Biochemist: The target is a transmembrane protein from Oomycota.

Target sequence: MGLRSRQRRLAGVTKEDVYDPESTRIRTQSLEEHLRASIDDVDAFNLMWKSIVGYAGVVLAFYEAIMLYQLLMDSSSMSRLPLCLGLKIVAFGSFLSTREYVRTGRSQSLGQSLFFSGSYGLIWLCCSVLLHLNFSAVEASPLCILYFLTSFSVLRLIGDNTKAEIARAQQLEKLQRLVGGVTD

Starting minibinder: MFFEMMMMNRELNKNNGKVTAEAFDELEERTEKMIREASSPFGRKLAKMFLKMVRRIRIINREFQDLQE

Structure prediction before any mutation:
């Protein structure tokens, strides 16, 4: 056990030299760069999801418009026509409001999406179960409900990604305060 | 396929940054499989973006652990 060994133990400063502020600063700067790049990666992923859902909404609305045309040309049930037209209007309201909510995130669009999608599902269910009506795909399809559920699942994913980024940024800030406290 | 990606992403975000190397390896392997088996260009691109995201998060978690130790 040499004098150099005893000096290291007595000083304790040797460990603090290993933890020098410049090394910690470089590691913190590297972490900040990765977090900034992660924000860009998350934003690109979320935007791609929104684009896919928006495109799907347009395609599905176009399909429903074709079904409306067929319903009008096929007038096989005069007694059901007002009901089916009402359902089509609500379905288009659901597609458009749900797509707009995906695009903008506005609370008005959320309320409209819930109202139209809920109304469509409720009317369809009541007619099918209580009145024993059998709707064909031309008369009333489940597409707006499926689009609604899928879109909100995607928005939940987007929200989870954003929350995770905020949490990681908060962890960095916490760690920087801890390191700053030690240095002081 | 999309639901699988959503569920895996939730698992990663839920673990408070103390995710094991085995969990990251499994997640990356499943995502690479999705890329190979993608049926559409949109699905493939989305899976590639997810893989890039997962790899970045892995680097961030490693650096957080290094700073804590």
């Amino acid at each position: 056990m040499g004098l150099r060994s005893r000096q290291r133990r007595l000083a304790g400063v040797t460990k603090e030299d290993v933890y020098d502020p410049e090394s910690t600063r470089i590691r913190t700067q590297s972490l900040e760069e990765h977090l900034r790049a992660s924000i860009d990666d998350v934003d690109a992923f979320n935007l791609m999801w929104k684009s896919i859902v928006g495109y799907a909404g347009v395609v599905l609305a176009f399909y429903e418009a074709i079904m409306l045309y067929q319903l009008l040309m096929d007038s096989s049930s005069m007694s059901r026509l007002p009901l089916c037209l009402g359902l089509k209007i609500v379905a288009f309201g659901s597609f458009l409001s749900t797509r707009e909510y995906v695009r903008t995130g506005r609370s008005q669009s959320l309320g409209q999406s819930l109202f139209f999608s809920g109304s469509y599902g409720l009317i369809w269910l009541c007619c099918s179960v209580l009145l024993h009506l059998n709707f064909s795909a031309v008369e009333a399809s489940p597409l707006c409900i499926l689009y609604f559920l899928t879109s909100f699942s995607v928005l939940r994913l987007i929200g989870d990604n954003t929350k995770a980024e905020i949490a990681r940024a908060q962890q960095l800030e916490k760690l920087q305060r801890l390191v700053g406290g030690v240095t002081d | 396929m999309f639901f699988e990606m959503m569920m895996m992403n939730r698992e990663l975000n839920k673990n408070n940054g103390k995710v094991t190397a085995e969990a990251f390896d499994e997640l990356e392997e499943r995502t690479e499989k999705m890329i190979r088996e993608a049926s559409s260009p949109f699905g493939r691109k989305l899976a590639k973006m997810f893989l890039k995201m997962v790899r970045r998060i892995r680097i961030i978690n490693r650096e957080f652990q290094d700073l804590q130790e």

Structural biologist: Every structure and outcome we discuss is a computational prediction, and none comes from an assay.

Biochemist: The first step is R56→Y, in the binder's third helix. What happens?

Structural biologist: The arginine forms a salt bridge with target D41, hydrogen-bonds to H34 and rests against A37 and S38. Tyrosine is predicted to diminish binding sharply. No reliable pose emerges, plausibly because a rigid, neutral ring cannot replace the charge pairing. The starting design remains the incumbent, our best so far.

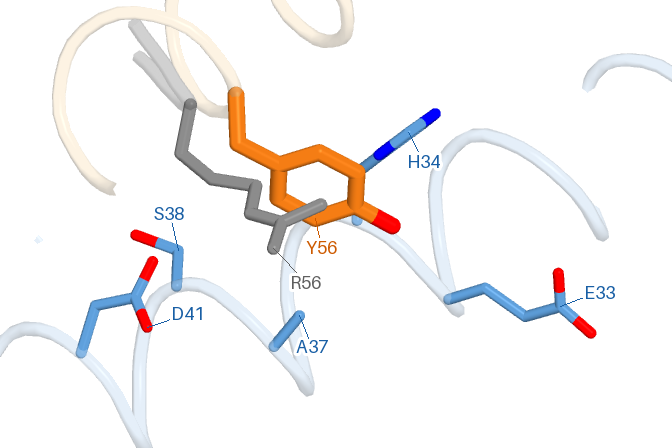
R56→Y overlaid on the earlier pose near target H34, A37, S38 and D41, with the old side chain gray, the new orange and target residues blue. Only one of the repeated predictions is pictured each time, with dashes for its possible hydrogen bonds; the text goes by what most predictions agree on, which may be fewer bonds.

Biochemist: What about M6→R, in the first helix?

Structural biologist: M6 only grazes target L157. The variant scores far below the incumbent and cannot be placed with confidence. A charge may be unwelcome beside that nonpolar side chain.

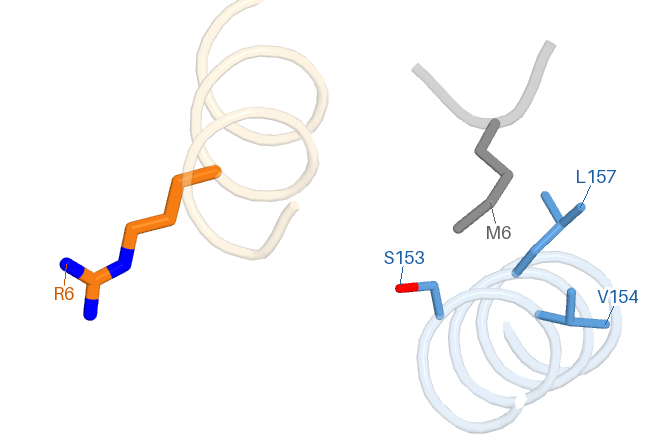
M6→R overlaid near target S153, V154 and L157.

Biochemist: And R56→K?

Structural biologist: This again replaces the arginine linking target H34 and D41, and the result is expected to be a much weaker binder. Its placement is uncertain. Positive charge alone seems insufficient, so arginine's reach and broad hydrogen-bonding head probably matter.

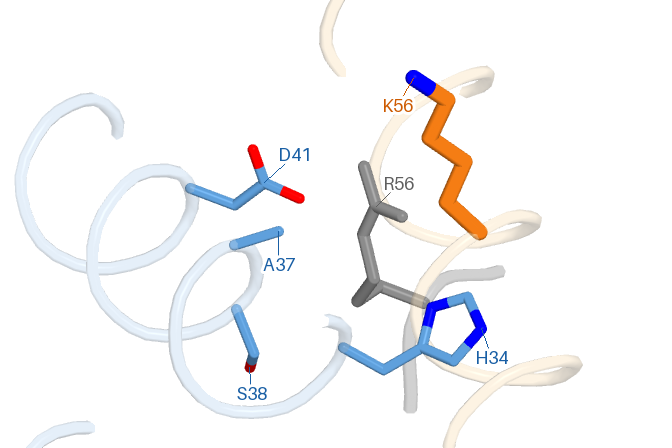
R56→K overlaid near target H34, A37, S38 and D41.

Biochemist: How does E63→W fare?

Structural biologist: E63, on the third helix, hydrogen-bonds to target S30, H34 and the backbone of L31. Tryptophan scores far below the incumbent, with no dependable pose. The large ring may crowd this spot.

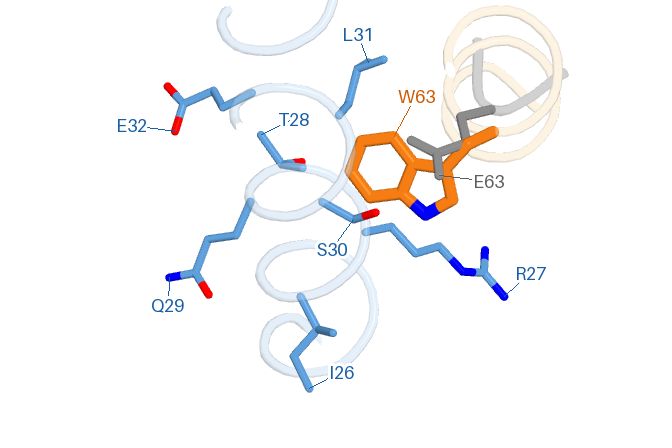
E63→W overlaid near target R27, S30 and L31.

Biochemist: What does M49→V do?

Structural biologist: M49, also on the third helix, nestles against target A44, F45 and M48. Valine is predicted to diminish binding greatly, and no convincing complex forms. It is probably too short for that hydrophobic patch, and its branching suits helices less well.

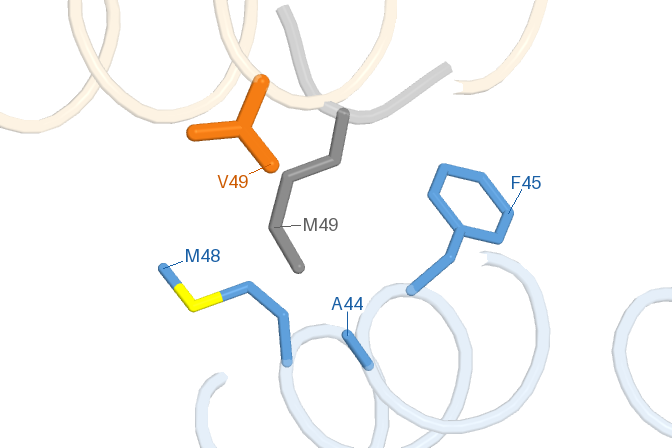
M49→V overlaid near target A44, F45 and M48.

Biochemist: Back in the first helix, what of M6→Q?

Structural biologist: It removes the methionine brushing target L157, and the variant is expected to be a far weaker binder. Its pose is unresolved. Glutamine is neutral and similar in size, which suggests that this position needs hydrophobic character.

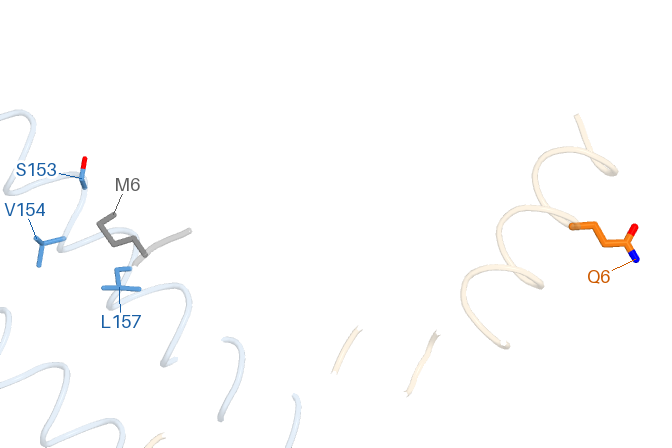
M6→Q overlaid near target S153, V154 and L157.

Biochemist: And R30→I, in the second helix?

Structural biologist: R30 has no persistent contact with the target. Isoleucine scores far below the incumbent, without a trustworthy pose. Contacts don't explain this, though the binder's own fold might suffer.

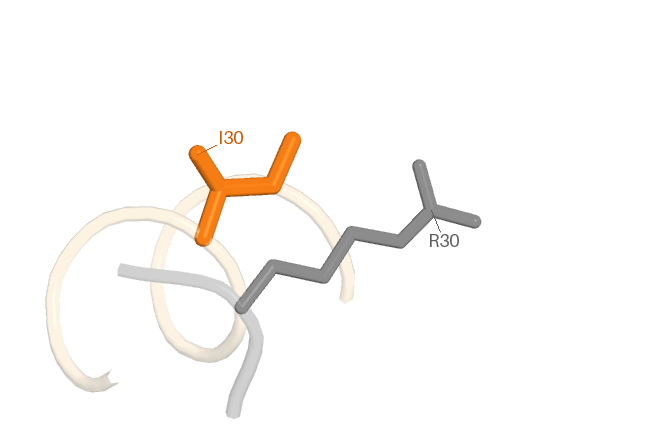
R30→I overlaid on the earlier pose, with no target residue close enough to draw.

Biochemist: What happens with F64→Y?

Structural biologist: F64, late in the third helix, lies against target L31, Q171, L172 and L175. Tyrosine is predicted to boost binding, and this variant becomes the incumbent. The ring keeps L31 and L175, while binder F42 loses target I52 and binder I57 loses target R168. A hydroxyl may suit this partly polar site, but these contacts don't establish why it helps.

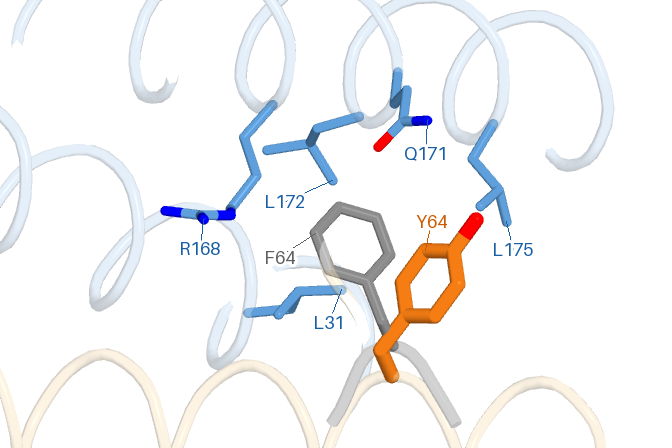
F64→Y with target L31, R168, Q171, L172 and L175.

Biochemist: And E69→N, at the binder's C-terminus?

Structural biologist: The glutamate has no regular partner on the target. The variant scores above the incumbent and replaces it. Asparagine has no partner either, though binder F42 and L46 gain contact with target I52. Any benefit from removing the charge is presumably indirect.

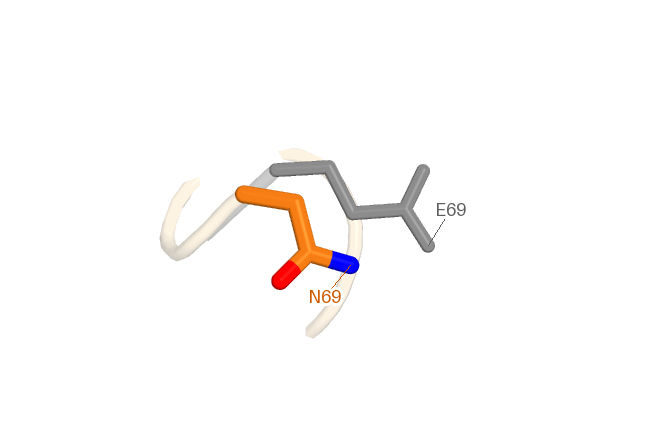
E69→N, with no target residue close enough to draw.

Biochemist: How about the pair N9→Y/F50→L?

Structural biologist: N9, on the first helix, skims target L157, D160 and N161, while F50, on the third, leans on target F45. The pair is predicted to diminish binding and is dropped. The binder sits differently: Y9 meets target F115, G118 and L122 and hydrogen-bonds to the backbone of G118 and S119, while L50 has no lasting contact. Either substitution could drive the move.

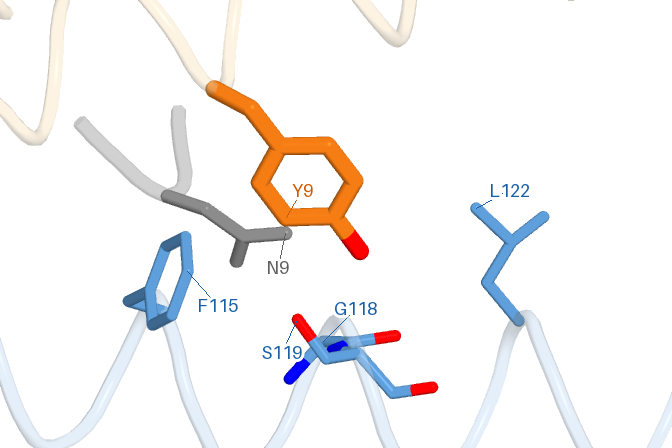
N9→Y with target F115, G118, S119 and L122, the old binder overlaid on the new pose.

Biochemist: What about T20→D/F42→V?

Structural biologist: T20 is a loop residue without stable target contact, and F42, early in the third helix, touches target M48 and I52. This is expected to be a stronger binder, so both substitutions carry forward. V42 keeps only I52, D20 stays unengaged, and binder E63 picks up a hydrogen bond to target H34. A smaller hydrophobe seems adequate at 42, but the credit cannot be divided.

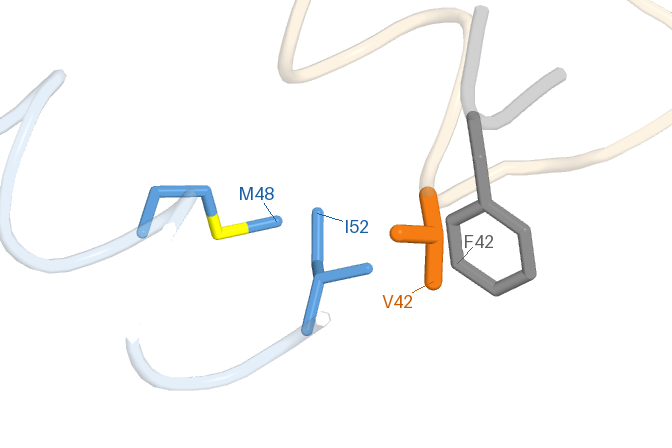
F42→V with target M48 and I52.

Biochemist: What does M8→N do?

Structural biologist: M8, on the first helix, makes only glancing contact with target N161. Asparagine scores far below the incumbent and leaves the pose uncertain. So light a contact hardly explains that; perhaps asparagine destabilizes the helix.

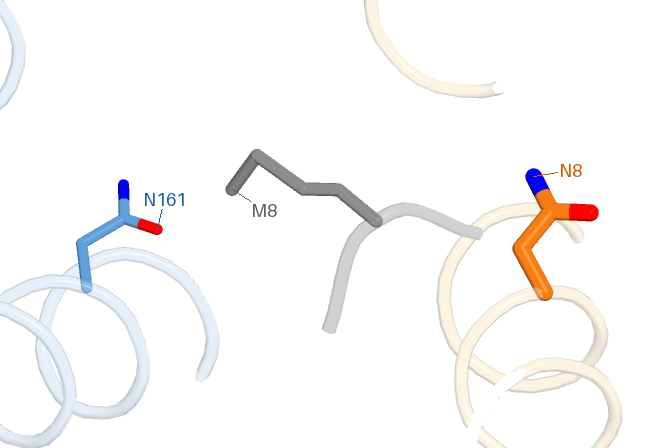
M8→N overlaid near target N161.

Biochemist: And R56→M?

Structural biologist: Here the arginine bonded to target H34 and D41 gives way to a flexible, neutral chain. That is predicted to diminish binding severely. The binder adopts another pose, with M56 just brushing target R156. Together with tyrosine and lysine, this suggests that the site needs both arginine's charge and its shape.

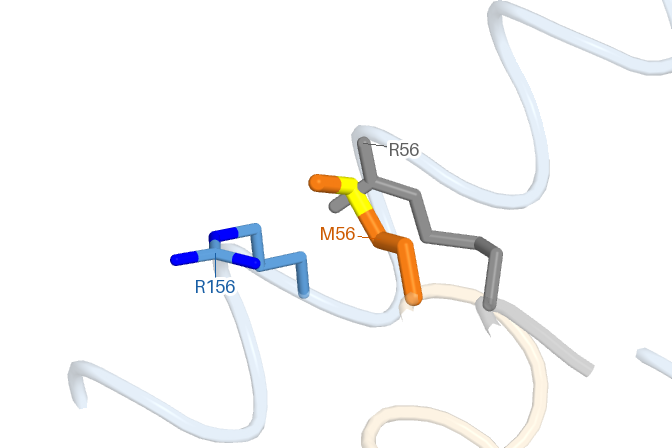
R56→M with target R156, the old binder overlaid on the new pose.

Biochemist: How does M6→Y compare?

Structural biologist: The methionine lightly touches target L157. Tyrosine scores about level with the incumbent and is not kept. It touches L157 just as lightly, and binder N9 gains a hydrogen bond to that residue's backbone. Its ring may supply nonpolar surface that arginine and glutamine cannot.

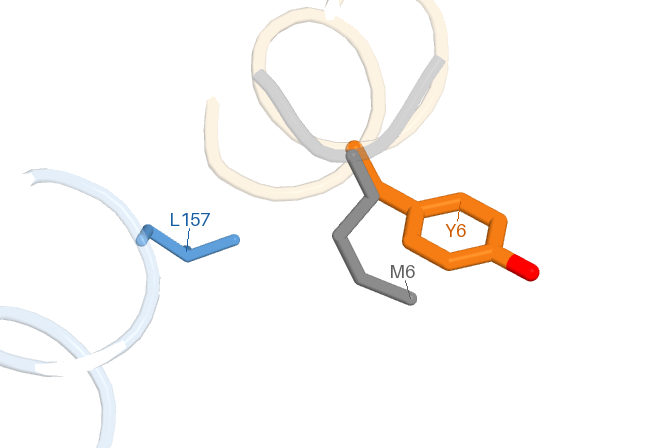
M6→Y with target L157.

Biochemist: What comes of F2→M?

Structural biologist: In the incumbent, F2 on the first helix contacts target W49, S153, V154 and L157. Methionine is predicted to boost binding and is retained. The pose shifts, leaving M2 against target W49 and T150. Binder M6 gains target S153 and V154, and binder N9 gains L157, while binder M1 loses W49 and M5 loses L157. The flexible side chain may let the helix settle more comfortably.

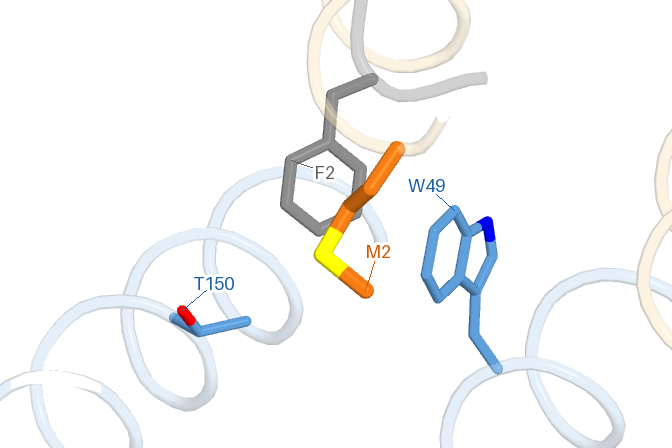
F2→M with target W49 and T150, the old binder overlaid on the new pose.

Biochemist: And F50→M/E63→L?

Structural biologist: F50 rests on target F45, and E63 hydrogen-bonds to target S30 and the L31 backbone. Predicted binding is essentially unchanged, so the incumbent stays. M50 still meets F45, and L63 lies against target S30, L31 and H34. Leucine may replace hydrogen bonds with packing where tryptophan is too bulky, although the two substitutions could also offset each other.

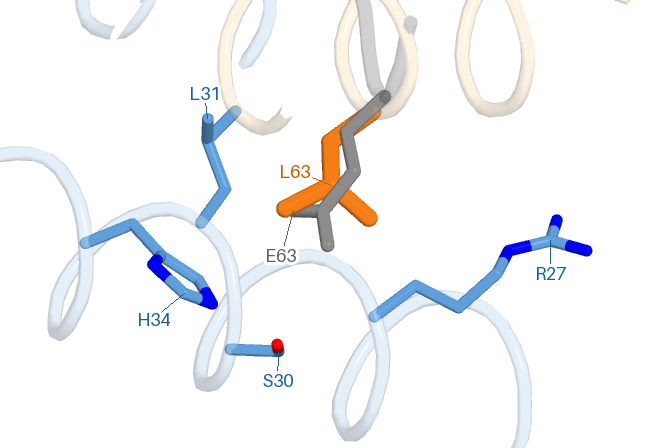
E63→L with target R27, S30, L31 and H34.

Biochemist: Which design is best overall?

Structural biologist: The one carrying F2→M/T20→D/F42→V/F64→Y/E69→N. It is expected to be a far stronger binder than the start, and its interface is modelled with confidence.

Final sequence: MMFEMMMMNRELNKNNGKVDAEAFDELEERTEKMIREASSPVGRKLAKMFLKMVRRIRIINREYQDLQN

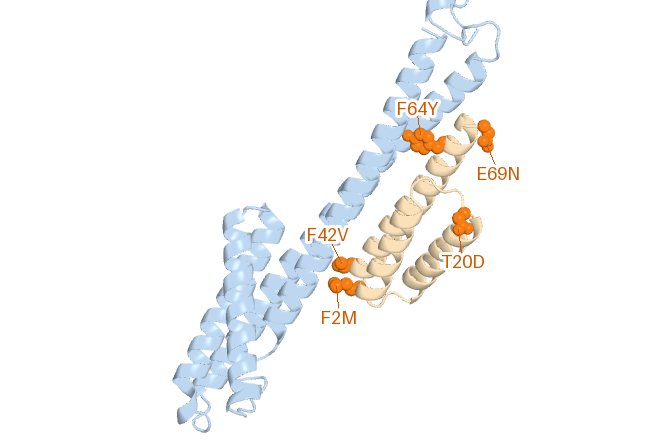
The whole final complex, with the target pale blue, the binder pale orange and side chains that differ from the start as orange spheres.

Biochemist: So what does this target want from a binder?

Structural biologist: The predictions favor a third helix with arginine at 56, engaging target D41 and H34, and hydrophobic side chains on either side. On one side, binder L46, M49, F50 and M53 gather around target F45, with methionine preferred over valine at 49. On the other, binder I60, Y64 and L67 cover the patch around target L31 and L175. Tyrosine is favored at 64, where in the final model it also hydrogen-bonds to the backbone of target R168 and L172. Valine at 42, methionine at 50 and leucine at 63 look acceptable, though each appears only in a paired step.

On the first helix, they favor methionine at 2 against target W49, and a largely nonpolar side chain at 6 near target V154 and L157. They disfavor tyrosine, lysine or methionine at 56, arginine or glutamine at 6, tryptophan at 63, and the pair N9→Y/F50→L. They also favor keeping binder M8 and R30, a reminder that a residue with little or no target contact is not necessarily free to change.